# Nanobody design against a DUF38 domain-containing protein

The target was a DUF38 domain-containing protein from Caenorhabditis nigoni.

Target sequence: MTPPTLFHLAAKSLAQGIHKEKIPFDFKLDTKSSNAVVRELLELNTNNIKKLKTHKNQLSTLTELDLRKCQIDEEGVLNLKHFKLHSLEFGHLWLGTTTKFSK

Starting nanobody, numbered sequentially like the target: QVKLQESGGGLVQPGGSLRLSCASSVPISDFLILGWYRQAPGKQRELVAGIALEVLTYYADSVKGRFTISRDDAKNTVFLQMNSLTTEDTAVYYCNARRLRGGRFYDYWGQGTQVTVSS

Co-folded model of the target and the binder:
């Protein structure tokens, strides 16, 4: 049994604040933090995928994205091209099976 | 109308190589995901290799290190280089392209090309 780290708890807390729009999110995250915060945002609600556009500068270091439970539109696809992703995962909604694309 | 046409299949001996091509009637930059599927007799169609966001790749474990997917946007063509072929690679290979238009997911398939690996 592995307890959550302080880093994981901090990422979860920040994601909850961003999701509920209770805190200003106006600072740039490093890659590890961006990946963790985005993962937690999508766990809270898949519609948070739209916040990648809203916060593109704060999350610009993002390299990993999990779309297994997400739907996106054409604008969403264009927004993904803003990021230098190294890993992108699709699920049954997209491919009929879970598939991870990587660099 | 989006049309995908595969070519390059055929009969090859074990250990041999084939290069499959898939020509698209529209720019391949229009697609979020491009891929190659295969279906052997009695088996389900499986994703063999894919490209997402132009640069991110996927390979099935059974083909890693032997198969390479690539694209040539100027020719609107996707390729599958297949090396070190075995009889387990015998299947119909299908080109697949996927995109979003008007908030809807569209899925396009070629007609398939037969690959037969036998002594």
């Amino acid at each position: 049994m592995t307890p959550p780290t302080l880093f994981h708890l901090a990422a979860k807390s920040l994601a909850q604040g961003i999701h509920k729009e209770k805190i200003p999110f106006d600072f740039k995250l490093d890659t590890k933090s961006s990946n963790a915060v985005v993962r937690e945002l999508l766990e809270l609600n898949t519609n948070n995928i739209k916040k990648l556009k809203t916060h593109k500068n704060q999350l610009s270091t993002l390299t990993e994205l999990d779309l297994r439970k997400c739907q996106i539109d054409e604008e969403g696809v264009l927004n993904l091209k803003h990021f230098k992703l190294h890993s992108l995962e699709f699920g049954h909604l997209w491919l009929g099976t879970t598939t991870k694309f990587s660099k | 109308q989006v049309k995908l046409q595969e070519s390059g299949g055929g009969l090859v001996q074990p250990g041999g190589s084939l290069r499959l091509s898939c020509a698209s009637s529209v720019p391949i930059s229009d697609f979020l995901i491009l891929g190659w599927y295969r279906q052997a007799p009695g088996k389900q169609r499986e994703l063999v290799a894919g490209i997402a966001l132009e640069v991110l790749t996927y390979y099935a474990d059974s083909v890693k290190g032997r198969f390479t997917i690539s694209r040539d946007d100027a020719k609107n063509t996707v390729f599958l280089q297949m090396n070190s072929l075995t009889t387990e690679d015998t299947a119909v290979y299908y080109c697949n392209a996927r995109r979003l238009r008007g908030g809807r997911f569209y899925d396009y398939w070629g007609q398939g090309t037969q690959v037969t690996v036998s002594s």

All structures and outcomes described here came from computation, and none was measured in an experiment.

## 1. Proline at position 103

The first candidate had proline in place of Gly103 in the binder's CDR3 and was predicted to bind better than the starting design. The glycine had made no steady contact, and the proline only grazed target Asp73. The neighbouring binder residue Gly102, however, gained a backbone-to-backbone hydrogen bond with target Glu74. Proline restricts the backbone, so it may have held the loop in a shape suited to that bond. This candidate became the parent, the design on which further mutations were made.

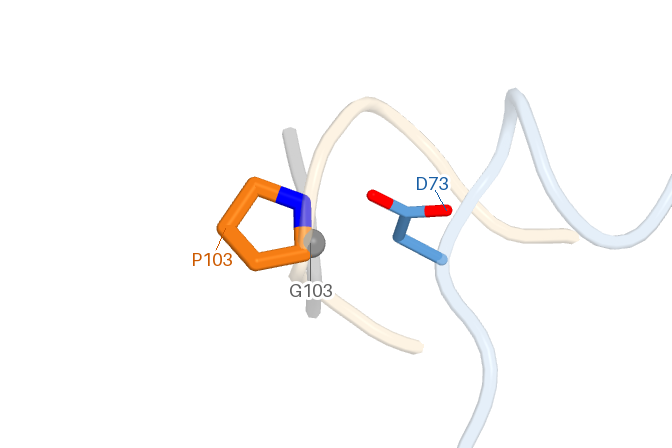
Proline in place of binder Gly103 near target Asp73, with the old side chain gray, the new one orange and target residues blue. The close-ups each come from a single predicted structure, whose polar contacts are dashed; the text goes by what most predictions agree on, which may be fewer bonds.

## 2. Methionine at 56, leucine at 57 and phenylalanine at 100

Methionine in place of Leu56 and leucine in place of Thr57, both in CDR2, came with phenylalanine in place of Leu100 in CDR3. Computed binding went down sharply, and the parent was kept.

No reliable complex could be modelled. In the parent, Leu56 had lain against target Leu85, His86, Leu88, Phe101 and Ser102, and Thr57 had paired its backbone with that of Ser102. Binder Leu100 had covered target Ile72, Asp73, Glu74, Val77 and Trp94. Reshaping either packed side chain could have spoiled the fit, but no single mutation could be blamed.

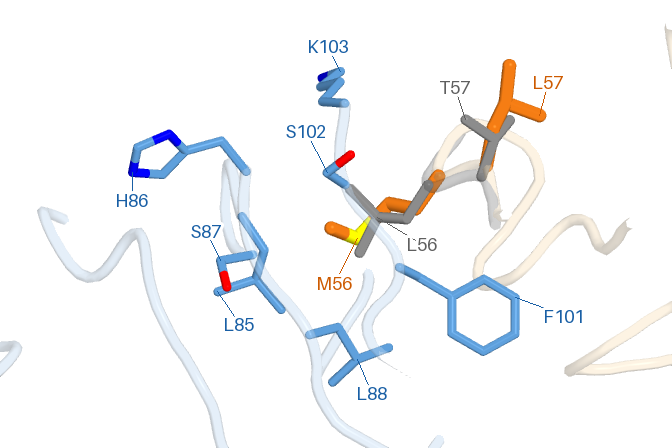
Methionine and leucine in place of binder Leu56 and Thr57, beside target Leu85 to Leu88 and Phe101 to Lys103.

## 3. Leucine at position 105

Leucine in place of Phe105 in CDR3 was predicted to strengthen binding, and the mutation was carried forward. Both side chains rested on target Trp94, so this contact did not require a second aromatic ring. Elsewhere, binder Ala52 gained packing against target Phe90. The smaller leucine may have let the nanobody settle more closely onto the hydrophobic surface.

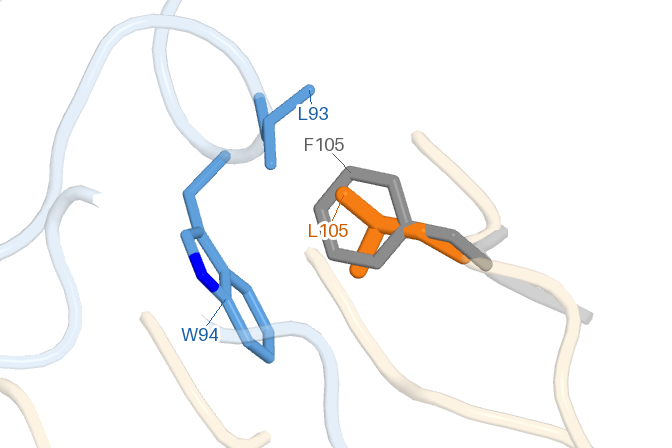
Leucine in place of binder Phe105, next to target Leu93 and Trp94.

## 4. Methionine at position 53

With methionine in place of Leu53 in CDR2, computed binding was essentially unchanged, and the parent stayed. The leucine had touched target Leu88, whereas the methionine reached Leu80 and Lys81 on a target helix. One patch of packing was apparently traded for another of similar value.

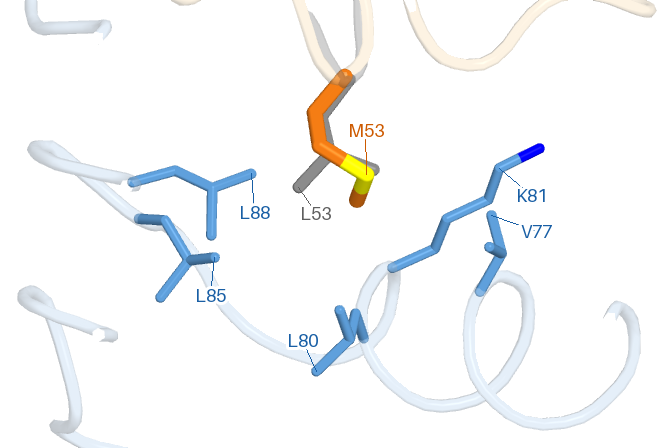
Methionine in place of binder Leu53, among target Val77, Leu80, Lys81, Leu85 and Leu88.

## 5. Methionine at 29, isoleucine at 32 and valine at 100

This candidate combined methionine in place of Ser29 and isoleucine in place of Leu32, both in CDR1, with valine in place of Leu100 in CDR3. It was expected to be a stronger binder and became the parent.

Binder Met29, like the serine, only brushed target Lys81, and Ile32 kept the leucine's contacts with target Val77, Phe90 and Trp94. The shorter Val100 gave up target Ile72 but retained Asp73, Glu74, Val77 and Trp94. Binder Ile33 also lost touch with target Phe101. These contacts did not explain the gain, and the credit could not be given to any one mutation.

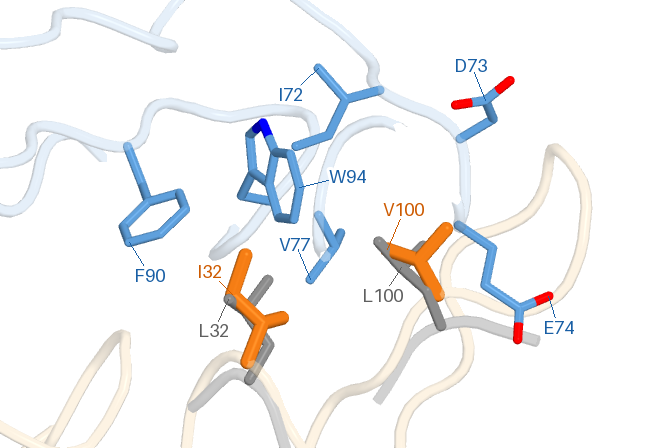
Valine and isoleucine in place of binder Leu100 and Leu32, with target Ile72, Asp73, Glu74, Val77, Phe90 and Trp94.

## 6. Valine at position 98

Valine in place of Arg98 in CDR3 was predicted to weaken binding greatly and was not adopted. The arginine had hydrogen-bonded to the backbone of target Trp94 while lying against Leu95. Valine is much shorter and has no side-chain donor, which may be why the model found no dependable placement for this nanobody.

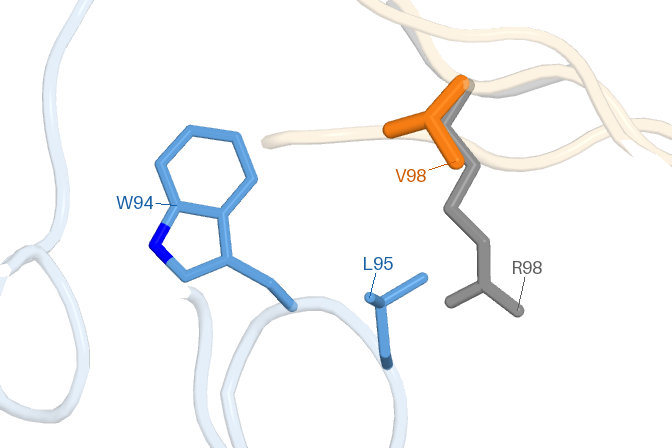
Valine in place of binder Arg98, laid onto the parent's pose near target Trp94 and Leu95.

## 7. Arginine at position 32

Arginine in place of Ile32 in CDR1 made the candidate far inferior by the score, so the parent remained. Isoleucine had packed against target Val77, Phe90 and Trp94. Arginine kept only Val77 and brought its positive charge close to target Lys81. Lost aromatic packing and repulsion between like charges probably both contributed.

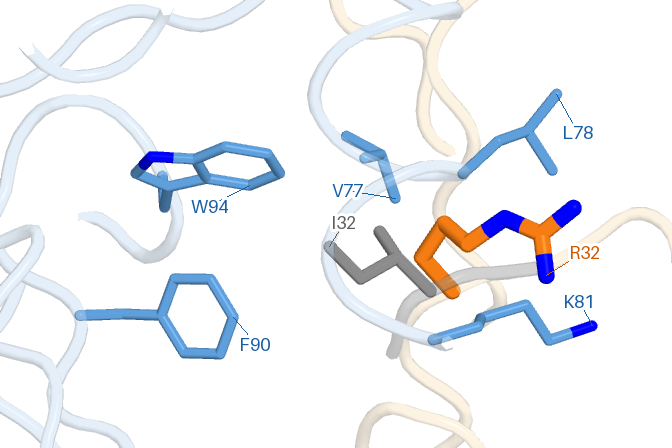
Arginine in place of binder Ile32, among target Val77, Leu78, Lys81, Phe90 and Trp94.

## 8. Isoleucine at position 98

A candidate with isoleucine in place of Arg98 was predicted to bind much worse and was set aside. As with valine, no trustworthy complex emerged. Isoleucine offered more hydrophobic surface for target Leu95 but still could not hydrogen-bond to the Trp94 backbone. The two results suggested that the arginine's reach and polar tip mattered more than hydrophobicity.

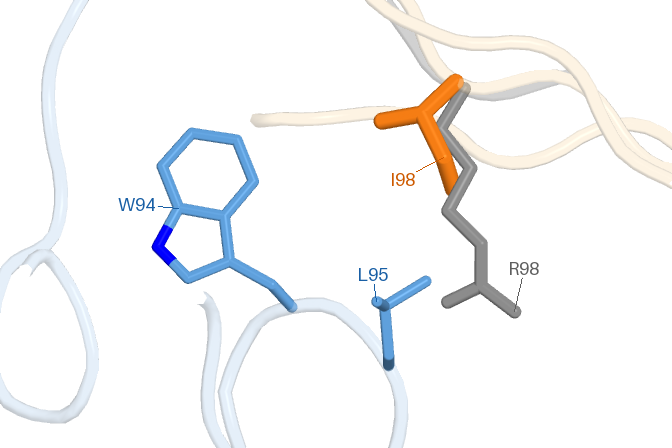
Isoleucine in place of binder Arg98, superimposed on the parent's pose beside target Trp94 and Leu95.

## 9. Tyrosine at position 33

Computed binding fell steeply with tyrosine in place of Ile33 in CDR1, and the mutation was dropped. Isoleucine had contacted target Phe90 and Leu95. Tyrosine kept Leu95 and reached Phe101 but lost Phe90, while binder Leu53 came away from target Leu80. The ring may have been too bulky for this site, disturbing the packing of CDR2 as well.

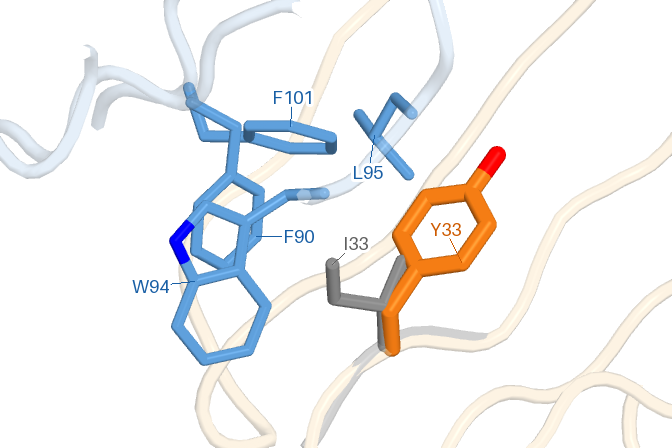
Tyrosine in place of binder Ile33, with target Phe90, Trp94, Leu95 and Phe101.

## 10. Tryptophan at position 57

Tryptophan in place of Thr57 in CDR2 left predicted binding about the same, and the parent was retained. The backbone hydrogen bond with target Ser102 survived, and the indole added packing on target Lys103 without evident benefit. A bond between backbones needs no particular side chain, which could explain the tolerance. It also made Leu57 a less likely cause of the decline in candidate 2.

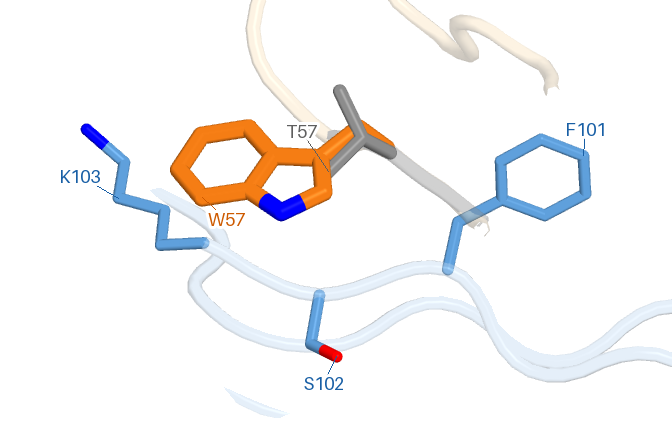
Tryptophan in place of binder Thr57, alongside target Phe101, Ser102 and Lys103.

## 11. Asparagine at position 102

With asparagine in place of Gly102 in CDR3, the nanobody was expected to be a much weaker binder, and the glycine was kept. Glycine had made two hydrogen bonds to target Glu74 through its own backbone. Asparagine also bonded to Glu74 and packed against it and Asp73, but the backbone-to-backbone pairing was gone.

Contacts shifted far from the mutation too. Binder Ile32 lost target Trp94 and binder Ala52 lost target Phe90, while binder Ile33 exchanged target Leu95 for Phe101. Framework residues Arg45 and Leu47 gained contacts with target Trp94 and Thr99, respectively. Accommodating a side chain at 102 seemed to have shifted the whole nanobody, at a cost the new contacts did not repay.

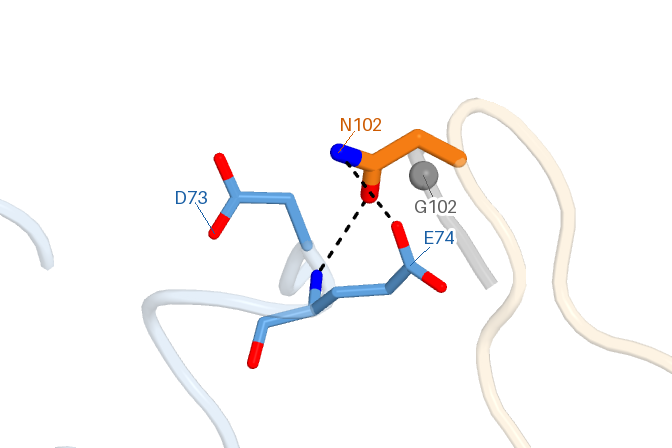
Asparagine in place of binder Gly102, next to target Asp73 and Glu74.

## 12. Arginine at position 100

Arginine in place of Val100 in CDR3 sent computed binding far down and was not carried forward. The candidate could not be placed on the target with confidence. Although the valine had touched the acidic target residues Asp73 and Glu74, it had also packed against Val77 and Trp94. A long, charged side chain probably did not fit this partly hydrophobic space, despite the opposite charges nearby.

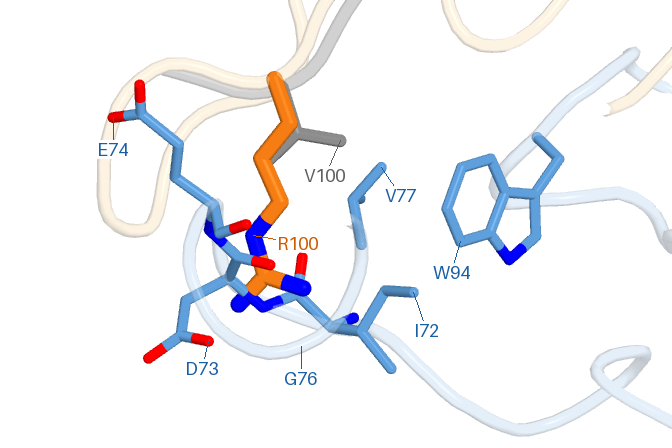
Arginine in place of binder Val100, laid onto the parent's pose among target Ile72, Asp73, Glu74, Gly76, Val77 and Trp94.

## 13. Valine at 33 and phenylalanine at 53 and 58

Valine in place of Ile33 in CDR1 was combined with phenylalanine in place of both Leu53 and Tyr58 in CDR2. The candidate was predicted to bind far worse, and the parent stood.

Binder Val33 kept target Phe90 but swapped Leu95 for Phe101. Binder Phe53 added target Lys81 to Leu80 and Leu88, and Phe58 preserved the tyrosine's contacts with target Thr99 and Phe101. Meanwhile, binder Ile32 and Ala52 both lost target Phe90, and the salt bridge from binder Glu54 to target Lys81 broke. These indirect losses may account for the decline, although the mutation responsible was not isolated.

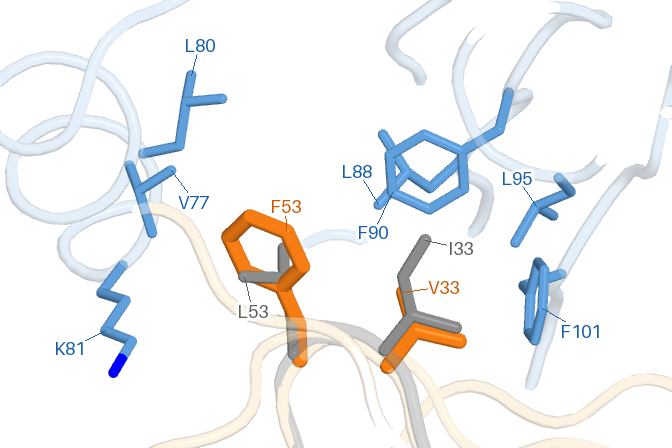
Phenylalanine and valine in place of binder Leu53 and Ile33, with target Val77, Leu80, Lys81, Leu88, Phe90, Leu95 and Phe101.

## 14. Tyrosine at position 56

Tyrosine in place of Leu56 in CDR2 was far inferior by the score and was discarded. It kept the leucine's packing on target Leu85, Leu88, Phe101, Ser102 and Lys103, lost His86, and added hydrogen bonds to the backbones of target Phe83 and Leu85. Over in CDR3, however, binder Gly102 lost its backbone pairing with target Glu74. The longer side chain may have tilted the nanobody enough to outweigh its local gains.

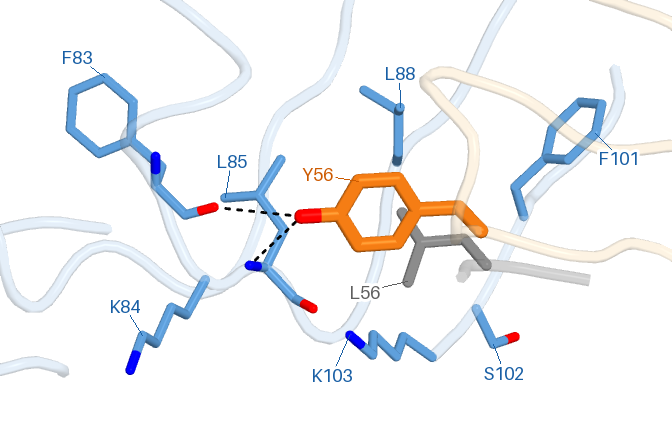
Tyrosine in place of binder Leu56, among target Phe83, Lys84, Leu85, Leu88 and Phe101 to Lys103.

## 15. Leucine at position 32

Leucine in place of Ile32 restored the starting residue and made no appreciable difference to computed binding, so isoleucine stayed. Both isomers packed on target Val77, Phe90 and Trp94, and with leucine, binder Ile33 regained target Phe101. This reversal suggested that the gain in candidate 5 came mainly from Met29, Val100 or the two together.

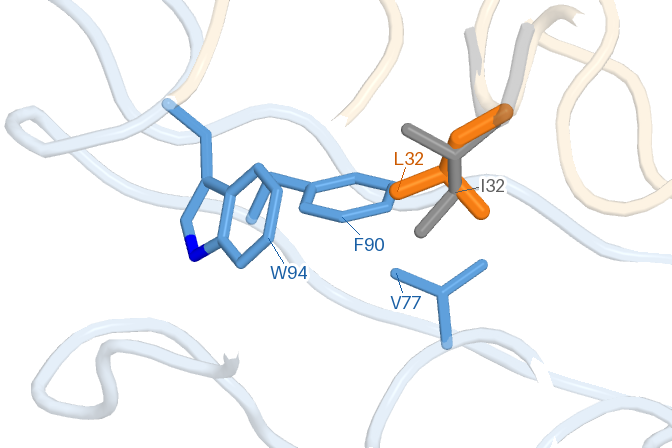
Leucine in place of binder Ile32, against target Val77, Phe90 and Trp94.

## 16. Glycine at 32, aspartate at 56 and proline at 100

Glycine in place of Ile32, aspartate in place of Leu56 and proline in place of Val100 changed all three CDRs at once. They were predicted to weaken binding severely and were not kept.

The model gave no reliable arrangement of the two proteins. Glycine removed a side chain that had packed on target Val77, Phe90 and Trp94. Aspartate put a charge where leucine had met target Leu85, Leu88 and Phe101, and proline constrained the loop beside target Glu74. Any of these could have been harmful.

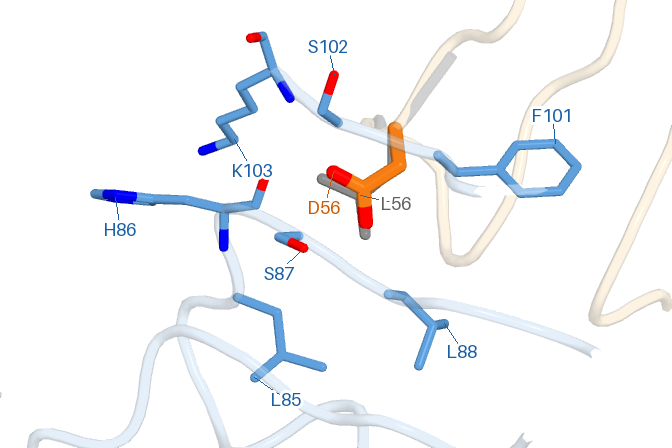
Aspartate in place of binder Leu56, superimposed on the parent's pose near target Leu85 to Leu88 and Phe101 to Lys103.

## 17. Lysine at 52, serine at 98 and isoleucine at 100

Lysine in place of Ala52 in CDR2 accompanied serine in place of Arg98 and isoleucine in place of Val100 in CDR3. A much weaker binder was expected, and the parent was unchanged.

The binding geometry was too uncertain to give new contacts. Losing Arg98 may have been sufficient, given candidates 6 and 8. Lysine also introduced bulk and charge where alanine had sat against target Phe90 and Phe101. The effect of the conservative Ile100 could not be separated out.

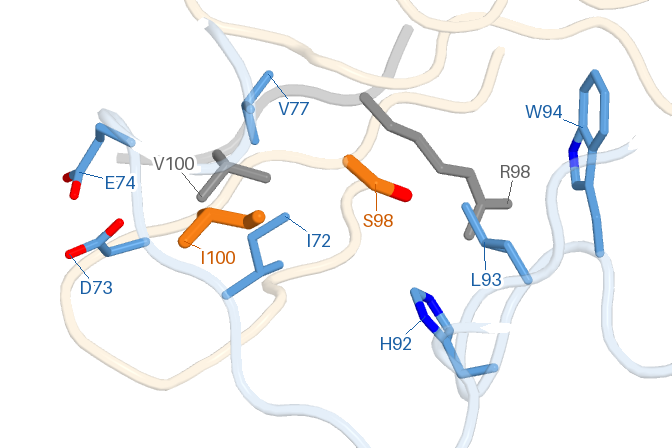
Isoleucine and serine in place of binder Val100 and Arg98, with target Ile72 to Glu74, Val77 and His92 to Trp94.

## 18. Tryptophan at position 56

With tryptophan in place of Leu56, computed binding dropped heavily, and the leucine was retained. No credible complex was obtained. Leucine had fitted between the target segments Leu85 to Leu88 and Phe101 to Lys103. Together with the tyrosine result, this suggested that the site suited a medium-sized aliphatic side chain better than a large ring.

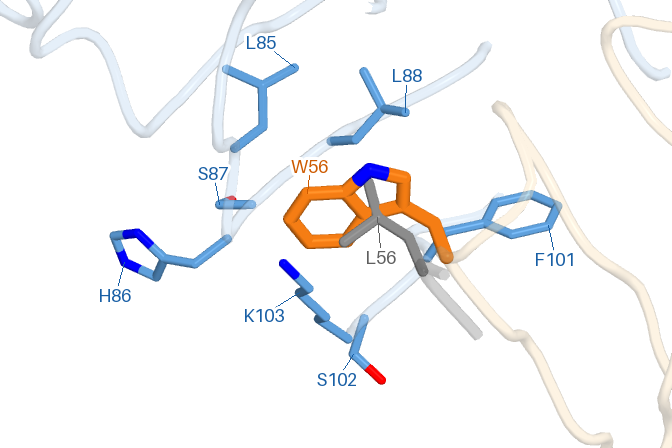
Tryptophan in place of binder Leu56, beside target Leu85 to Leu88 and Phe101 to Lys103.

## What the predictions favored

The best design overall was candidate 5, which differed from the start by Met29, Ile32, Val100, Pro103 and Leu105. It was predicted to bind far better than the starting nanobody, and its interface was modelled with confidence.

Final sequence: QVKLQESGGGLVQPGGSLRLSCASSVPIMDFIILGWYRQAPGKQRELVAGIALEVLTYYADSVKGRFTISRDDAKNTVFLQMNSLTTEDTAVYYCNARRVRGPRLYDYWGQGTQVTVSS

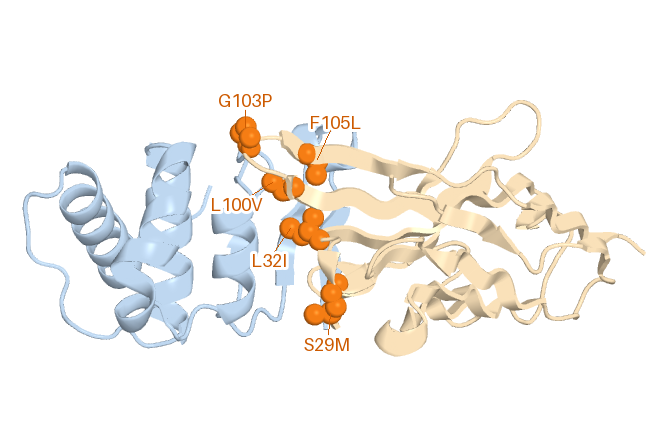
The final complex, with the target pale blue, the binder pale orange and side chains that differ from the start as orange spheres.

The predictions favored compact aliphatic side chains on the hydrophobic surface formed by target Val77, Phe90, Trp94, Leu95 and Phe101. The binder supplied isoleucine or leucine at 32, isoleucine at 33, alanine at 52, valine at 100 and leucine at 105. In CDR2, Leu56 filled the site beside target Leu85 and Leu88, and Tyr58 rested on target Thr99 and Phe101. Position 53 accepted leucine or methionine, and position 57 accepted threonine or tryptophan while its backbone paired with target Ser102.

The favored polar contacts ran from binder Arg98 to the backbone of target Trp94 and from binder Gly102 to target Glu74, the latter apparently helped by Pro103. Salt bridges from binder Glu54 to target Lys81 and from binder Arg101 to target Glu74 were also present, though neither residue was mutated.

The predictions argued against arginine at 32 or 100, large rings at 33 or 56, and replacing Arg98 or Gly102. They gave little reason to add local contacts when packing or backbone hydrogen bonds elsewhere were lost in exchange.